# A nanobody against a G domain-containing protein

The site on this G domain-containing protein from Pseudomonadota posed a mixed chemical problem. Its loops and helices placed acidic side chains and lysines beside aromatic and aliphatic ones. A binder had to cover the nonpolar surface while compensating any charged groups that it cut off from water.

Target sequence: MRKVFLLTGFNNWGKTTLIYDLFGKRRFLKHIPHVYSGKNFCVIPQSNDDLGEPGYIDAYKDRVNKALSNWGTPGYIFSAFCPTKEPTNDSSRIISSIYSGDNVYIIPIVYKWCGHAKLILPKIEDYYKMHKNVQVHPLSSKMTGTPKLKELQKVIAPLL

Starting nanobody: EVQLVESGGGLVQPGGSLRLSCAASGFIFQFSVDHWVRQAPGKGLEWIGRIFNDGNTLYAPSLKSLVTISRDNSKNTLYLQMNSLRAEDTATYYCVRAEFIFGIRDWAHWGQGTTVTVSS

Computed backbone of the complex, before any changes:
């Protein structure tokens, strides 16, 4: 069963930096796997907030098709994600449409990098609880930089 | 309390251009995202595009060569420029503010709309 890791937050919440740091690169070519902890990942570095819901779904399809054509069926997906409930950009609908057959791990960045804004975890959990295949595993610290990367690594290690 | 008021609608001939405005008042959070949507008579809502506080835009693919969204942060005013107007652009146009409220972003505030009629 494919494993999907959704690093979840709004723009400027630190998602992109964490993805770059986790994989040790700033470019995610579509035709190669991206290795983390001995696992081959398909990486979707732009969120549904960056691309809109249709654009995100198209980016997912393009990357999975490129993987199938070049290196194999992805067993692991790591993606930037945005917890939206907007009629034209509904993150729960995205999960239902492209991730319904997967183990989905939502990883909220609870605090914006500045420390002044936070996600309310019960609201996140409540919004996604209709999905039996979804678990929520937060990054709860206010840390930044390398300590935050280590927090992310600790959260995803048991899920790999 | 946030209020959104659209203006600039009216009658315009096919091929013409029009700029709609959306004046915002009340308390404004820096994390909000503003949208333009429209509803043609007898049709559902159609999303036109959105703009972030930093000016980054995204448009519906079918409209992106015809519309431009901008904002003037000093006036708390959102704009929709429409060009090459066609009869099918006849609609009520709404501005919508999506607010970040502790973890989930949702369409929280709507204007009452301004009507654009494209007709000879």

All structures and shifts in binding came from computation, and none was checked by experiment. Residues are numbered sequentially along each chain, without an antibody numbering scheme. Each candidate was made from the current lead, initially the starting nanobody.

## The CDR3 loop and CDR1

The first candidate carried Gly103Trp in CDR3, where glycine had only grazed target residues Phe10, Pro83, Leu119, Ile120 and Ile124. Predicted binding was greatly reduced. No reliable bound pose emerged, probably because the space among those residues was too small for an indole ring.

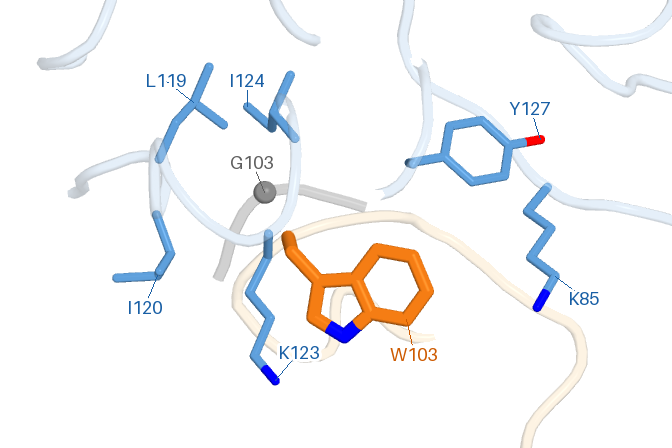
Gly103Trp, with the old residue in gray, the new one in orange, and target residues including Leu119, Ile120 and Ile124 in blue. The close-ups each come from a single predicted structure, whose polar contacts are dashed; the text follows the consensus of the predictions, so the two can differ.

Arg105Met replaced a CDR3 arginine that lay against the target's Phe10, Thr84 and Glu86, formed salt bridges with Asp49 and Glu86, and made backbone-to-backbone hydrogen bonds with Pro83 and Lys85. This candidate was expected to be a much weaker binder. Its placement was uncertain, and the likely problem was that neutral methionine could not pair with either carboxylate.

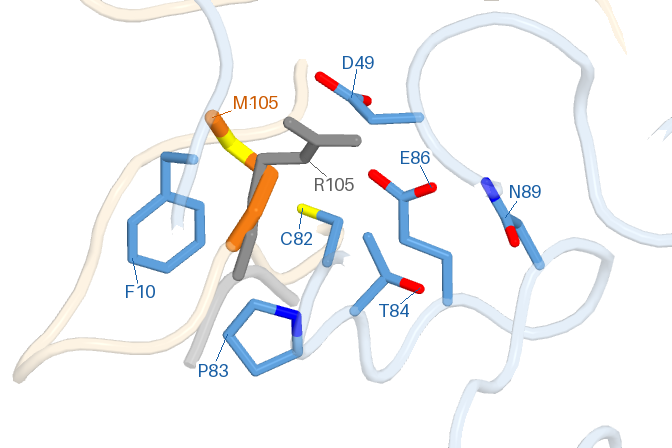
Arg105Met among target residues including Phe10, Asp49 and Glu86.

In CDR1, His35Arg changed a residue in marginal contact with the target's Glu86. The result was far inferior by the score, and the starting nanobody remained the current lead. The complex could not be modelled with confidence. Despite the nearby acid, arginine may have been too long for this position.

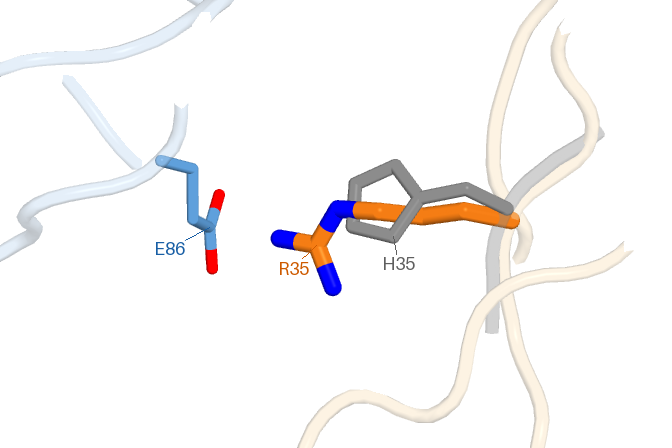
His35Arg laid onto the earlier design's pose, beside target Glu86.

Phe31Asp in CDR1 came with Ala98Ser in CDR3. The phenylalanine had rested on the target's Lys112 and Ala117, while the alanine just reached Glu86. The modelled interface improved, and this candidate became the current lead. Asp31 formed a salt bridge with target Lys112, and Ser98 sat against target Glu86 and hydrogen-bonded to it. Both mutations gave a charged group a polar partner, so either or both could have helped.

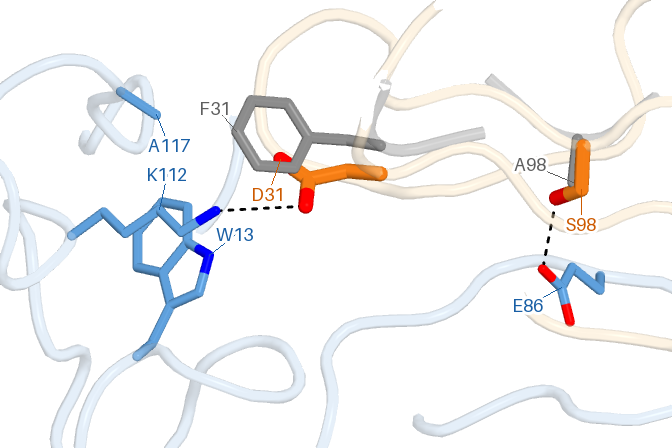
Phe31Asp and Ala98Ser with target Trp13, Glu86, Lys112 and Ala117.

## Around the target's Asp49, Glu86 and Lys112

His35Asn was paired with Arg50Asn in CDR2. The histidine had skimmed target Glu86, and the arginine had hydrogen-bonded to the backbone of target Asp49. Together they were predicted to diminish binding sharply. No dependable pose was available to explain this, although asparagine may have been too short to replace the arginine's hydrogen bond.

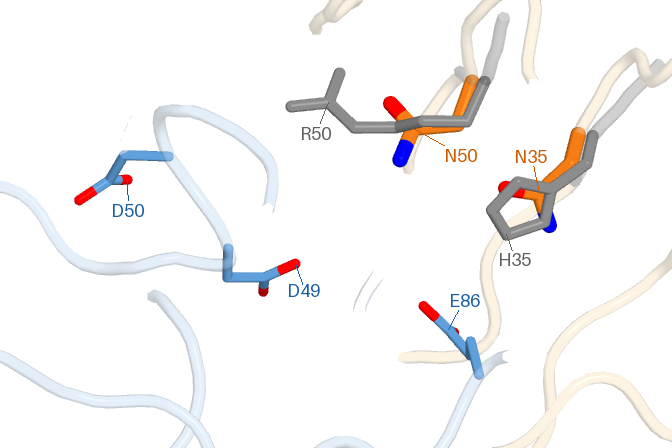
Arg50Asn and His35Asn with target Asp49, Asp50 and Glu86.

Asp31Ser exchanged the binder carboxylate paired with target Lys112 for a hydroxyl. Predicted binding was reduced. Serine touched target Phe10 but made no salt bridge, which suggested that the negative charge at position 31 was useful in the current lead.

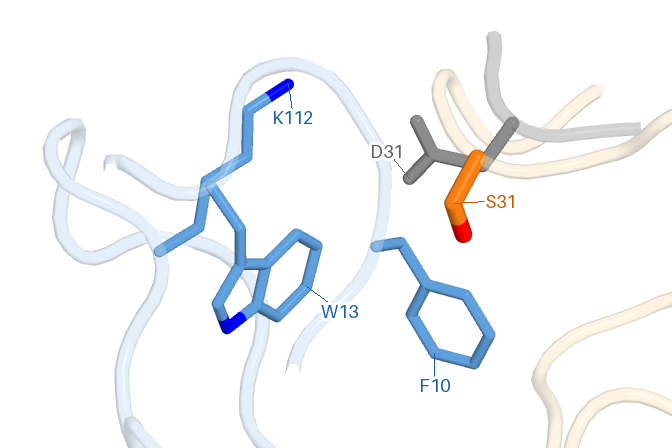
Asp31Ser near target Phe10, Trp13 and Lys112.

The next candidate combined Arg50Tyr, at the hydrogen bond to target Asp49, with Phe100Ala in CDR3, where the ring had covered target Phe10 and Leu119. It was expected to be a weaker binder. Tyr50 kept the hydrogen bond, and Ala100 still met Phe10 but no longer Leu119. Elsewhere, binder Arg105 gained packing against target Glu86, while Asp31 lost its salt bridge to target Lys112. Lost charge interactions or reduced nonpolar burial could each have been responsible.

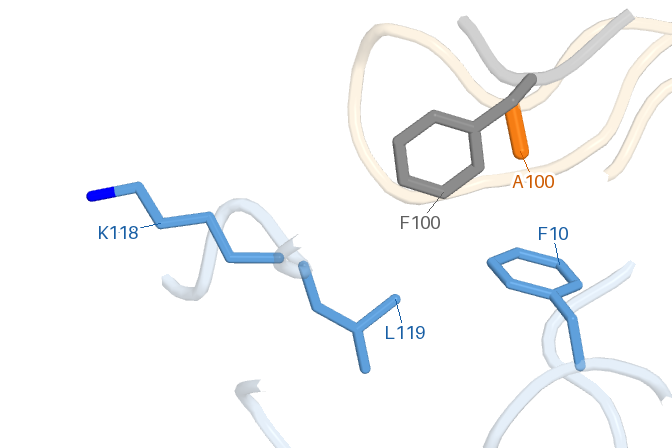
Phe100Ala with target Phe10, Lys118 and Leu119.

Arg50Ser and Phe102Leu altered the same hydrogen-bond donor and a CDR3 ring that leaned on target Lys123. The pair was far inferior by the score. The model gave no trustworthy arrangement of the two proteins. Both new side chains were smaller and may have fallen short of their partners, but their effects could not be separated.

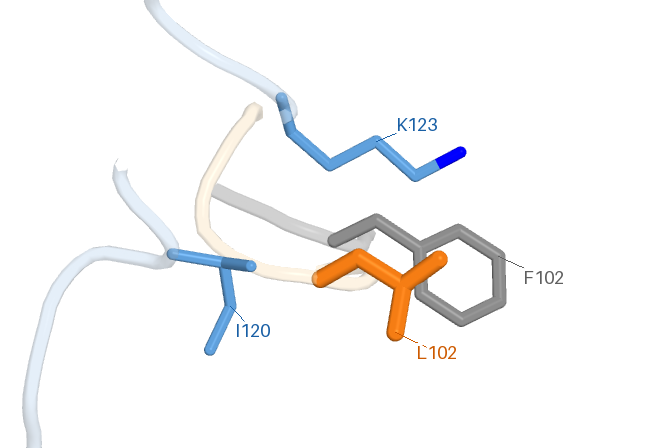
Phe102Leu beside target Ile120 and Lys123.

Ser98Arg put a positive charge where the binder's serine had hydrogen-bonded to target Glu86. Predicted binding was severely reduced, and the bound pose was unresolved. Alanine and serine had both fitted here, so arginine's bulk probably outweighed any attraction to the glutamate.

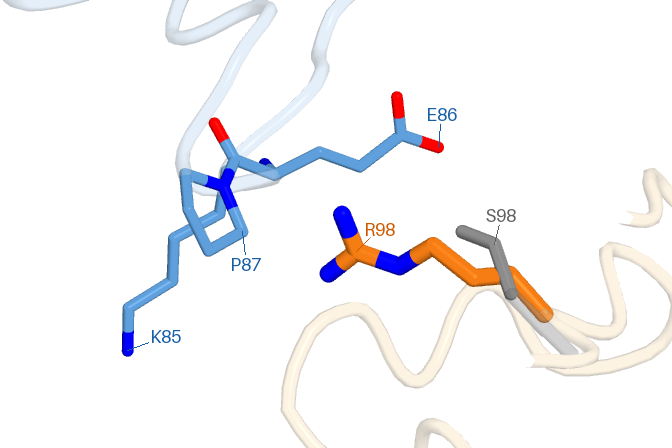
Ser98Arg laid onto the earlier design's pose, with target Lys85, Glu86 and Pro87.

## The surface near the target's Phe10

Phe100Val placed a small branched side chain where the binder's ring had contacted target Phe10 and Leu119. The mutation was predicted to boost binding and joined Asp31 and Ser98 in the current lead. Valine retained only the Phe10 contact, so the contacts did not explain the gain. Its branched shape may have suited the conformation of the loop.

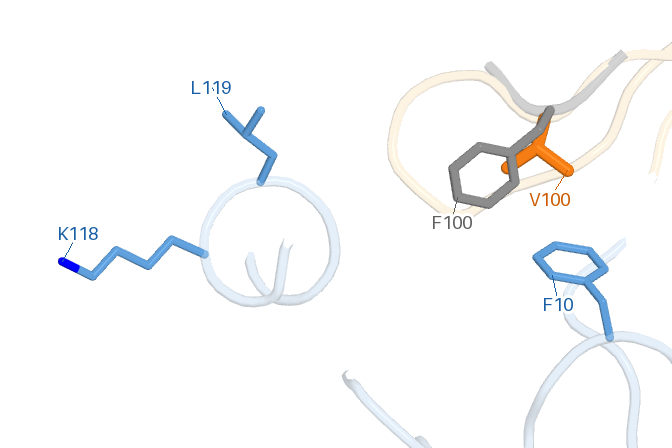
Phe100Val with target Phe10, Lys118 and Leu119.

Asp31Glu was tested with Leu58Ile in CDR2. In the current lead, the aspartate hydrogen-bonded to target Trp13 as well as pairing with Lys112, and the leucine lay at the fringe of target Leu51 and Gly52. This candidate was inferior by the score. Glu31 kept both polar interactions and added contact with target Phe10, Ile58 settled against target Leu51, and Arg105 gained packing on target Glu86. These additions left the decline unexplained, though ordering a longer, more flexible acid may have carried a cost.

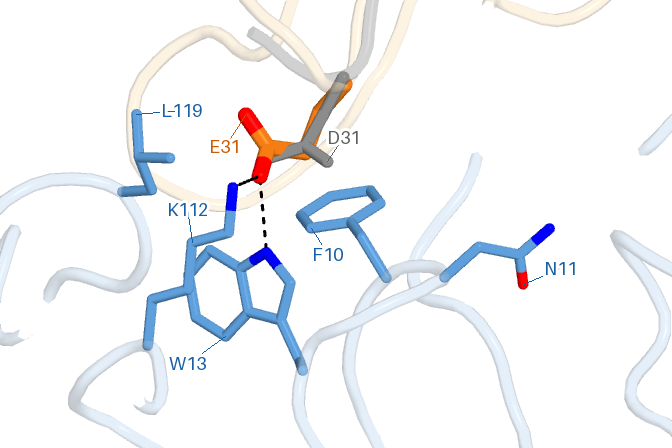
Asp31Glu among target residues including Phe10, Trp13 and Lys112.

## CDR3 between the target's Lys85 loop and Ile124 helix

Gly103Leu and Arg105Tyr changed the binder glycine lying loosely against target Phe10, Pro83, Ile120 and Ile124, and the arginine bridging target Asp49 and Glu86. This candidate was expected to be a far weaker binder. It had no convincing pose. Crowding by leucine and the loss of arginine's charge were both plausible causes.

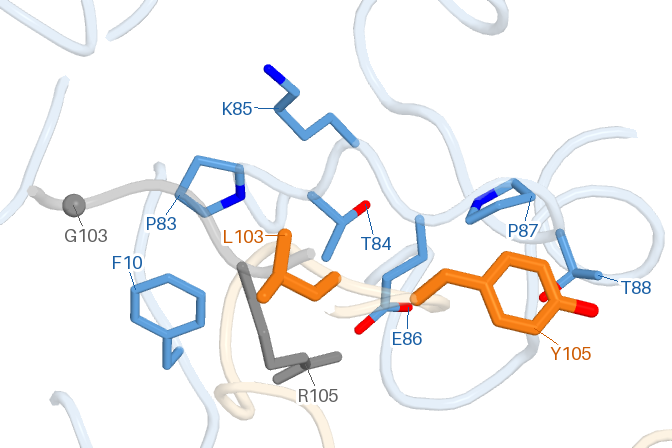
Arg105Tyr and Gly103Leu laid onto the earlier design's pose, with target Phe10 and Pro83 through Thr88.

Arg105Tyr was also combined with Asp106Tyr, replacing the salt-bridging arginine and an aspartate that rested against target Lys85. Predicted binding was again greatly reduced. The new contacts could not be assigned reliably, but two neutral rings probably made a poor match for this charged stretch of the target.

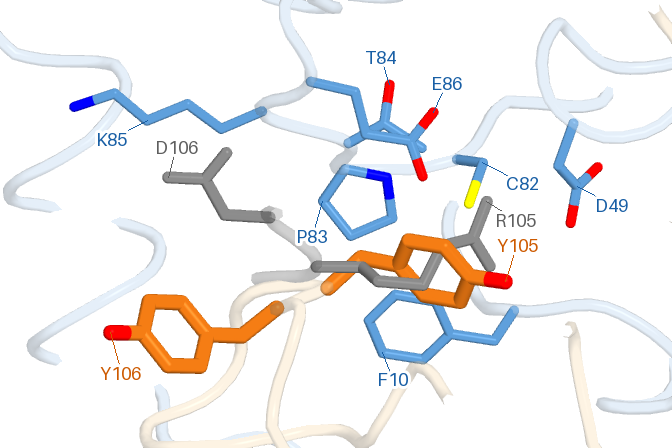
Arg105Tyr and Asp106Tyr with target residues including Asp49, Lys85 and Glu86.

Arg105Met was then tried alone in the current lead, where the arginine still paired with target Asp49 and Glu86. As in the starting nanobody, it was predicted to diminish binding heavily, and no secure pose was found. The repeat supported the inference that a long side chain was insufficient here without the charged guanidinium group.

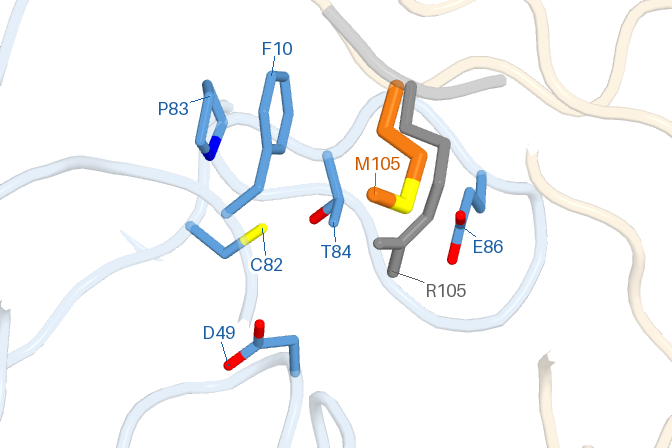
Arg105Met with target residues including Asp49, Thr84 and Glu86.

Val100Glu and Gly103Ala replaced the binder valine on target Phe10 and the glycine near target Ile120 and Ile124. The modelled interface deteriorated markedly. Glu100 still contacted Phe10 and Ala103 reached target Lys123, while Ser98 lost its packing against target Glu86. Holding a carboxylate against an aromatic face was a likely penalty, although the added methyl at position 103 could also have contributed.

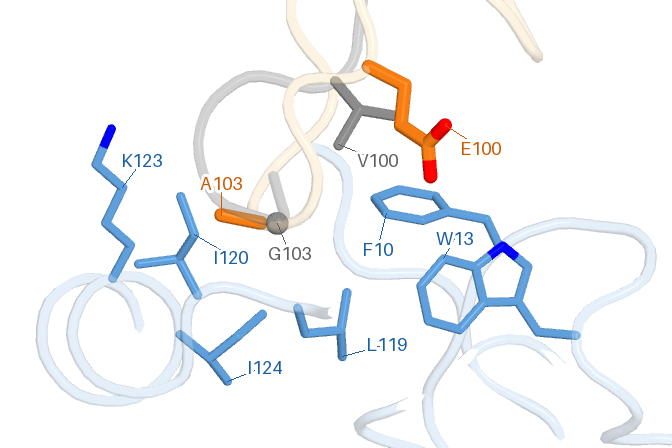
Gly103Ala and Val100Glu with target residues including Phe10, Lys123 and Ile124.

Gly103Ser and Asp106Glu added a small polar side chain at that same glycine and lengthened the acid beside target Lys85. Predicted binding was improved, and both mutations entered the current lead. Ser103 nestled against target Leu119 and Ile124 and hydrogen-bonded to the backbone of Ile120, while Glu106 stayed on target Lys85. The gain came even though Asp31 lost its salt bridge to target Lys112 and Ile104 lost its packing on target Ile124. The new hydrogen bond offered a plausible explanation, but neither mutation was tested alone.

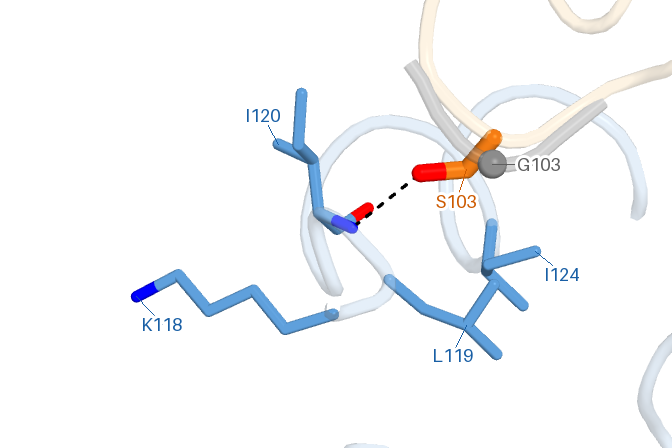
Gly103Ser with target Lys118, Leu119, Ile120 and Ile124.

Arg50His came with Trp107Lys in CDR3. The arginine had bonded to the backbone of target Asp49, and the tryptophan had lain across target Glu86, Pro87 and Thr88. The candidate was far inferior by the score, and its binding geometry was uncertain. Lysine lacks the broad face of an indole and histidine the reach of arginine, so either change could have mattered.

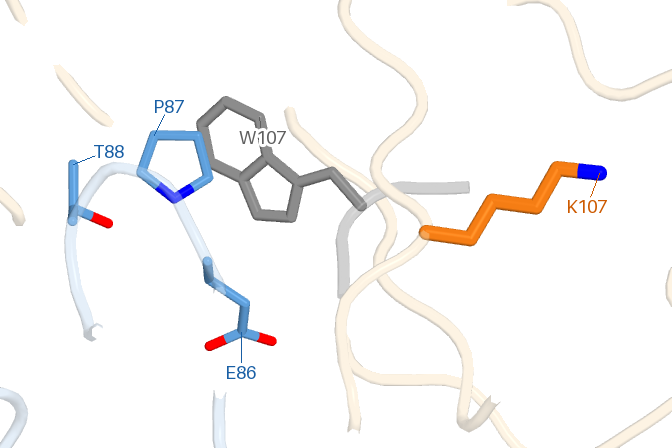
Trp107Lys beside target Glu86, Pro87 and Thr88.

Ser103Arg replaced the binder serine that touched target Leu119 and Ile124 and bonded to the Ile120 backbone. It was expected to give a much weaker binder and was not kept. No credible pose resulted. As with tryptophan at this position, the side chain was probably too large.

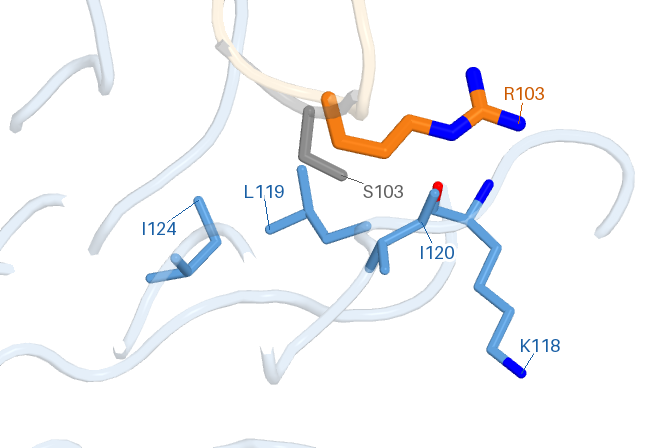
Ser103Arg with target Lys118, Leu119, Ile120 and Ile124.

## The interface as a whole

The best design carried Phe31Asp, Ala98Ser, Phe100Val, Gly103Ser and Asp106Glu. It was expected to be a far stronger binder than the starting nanobody, and its interface was modelled with confidence.

Final sequence: EVQLVESGGGLVQPGGSLRLSCAASGFIFQDSVDHWVRQAPGKGLEWIGRIFNDGNTLYAPSLKSLVTISRDNSKNTLYLQMNSLRAEDTATYYCVRSEVIFSIREWAHWGQGTTVTVSS

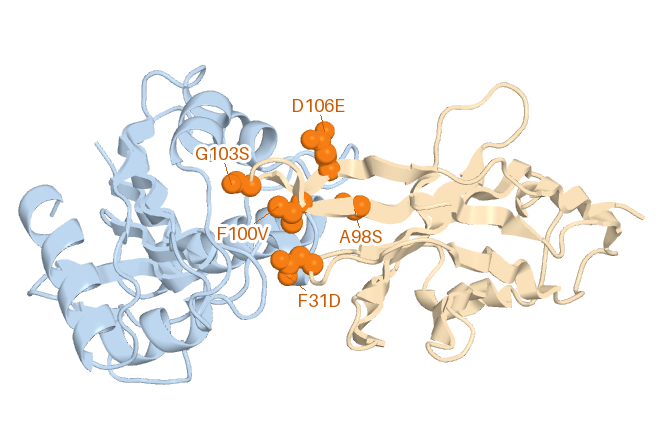
The final complex, with the target in pale blue, the binder in pale orange and the side chains that differ from the start as orange spheres.

The predictions favored an interface built around CDR3, with arginine at binder position 105. It paired with target Asp49 and Glu86 and lay against Phe10 and Thr84, while its backbone bonded to Pro83 and Lys85. Its neighbors covered the surrounding surface: Phe102 met target Lys123, Ile104 met target Pro83 through Lys85 and Tyr127, Glu106 met target Lys85, and Trp107 spanned target Glu86 through Thr88. None of these four was varied alone.

Compact side chains were preferred elsewhere in CDR3, with valine at 100 against target Phe10 and serines at 98 and 103 hydrogen-bonding to target Glu86 and the Ile120 backbone, respectively. In CDR2, Arg50 and Phe52 engaged target Asp49, and framework Trp47 rested on target Thr88. Aspartate was favored over serine at binder position 31, although in the final model its salt bridge was absent and binder Gln30 hydrogen-bonded to target Lys112.

The predictions argued against removing the charge at 105, placing bulky residues at 103, or introducing arginine at 35 or 98 merely because a target acid lay nearby. Replacing Arg50 or Trp107 and putting an acid at 100 were also disfavored, though only in combination with other mutations. Overall, the models favored keeping the central arginine and its aromatic neighbors while filling the tight spaces nearby with small side chains.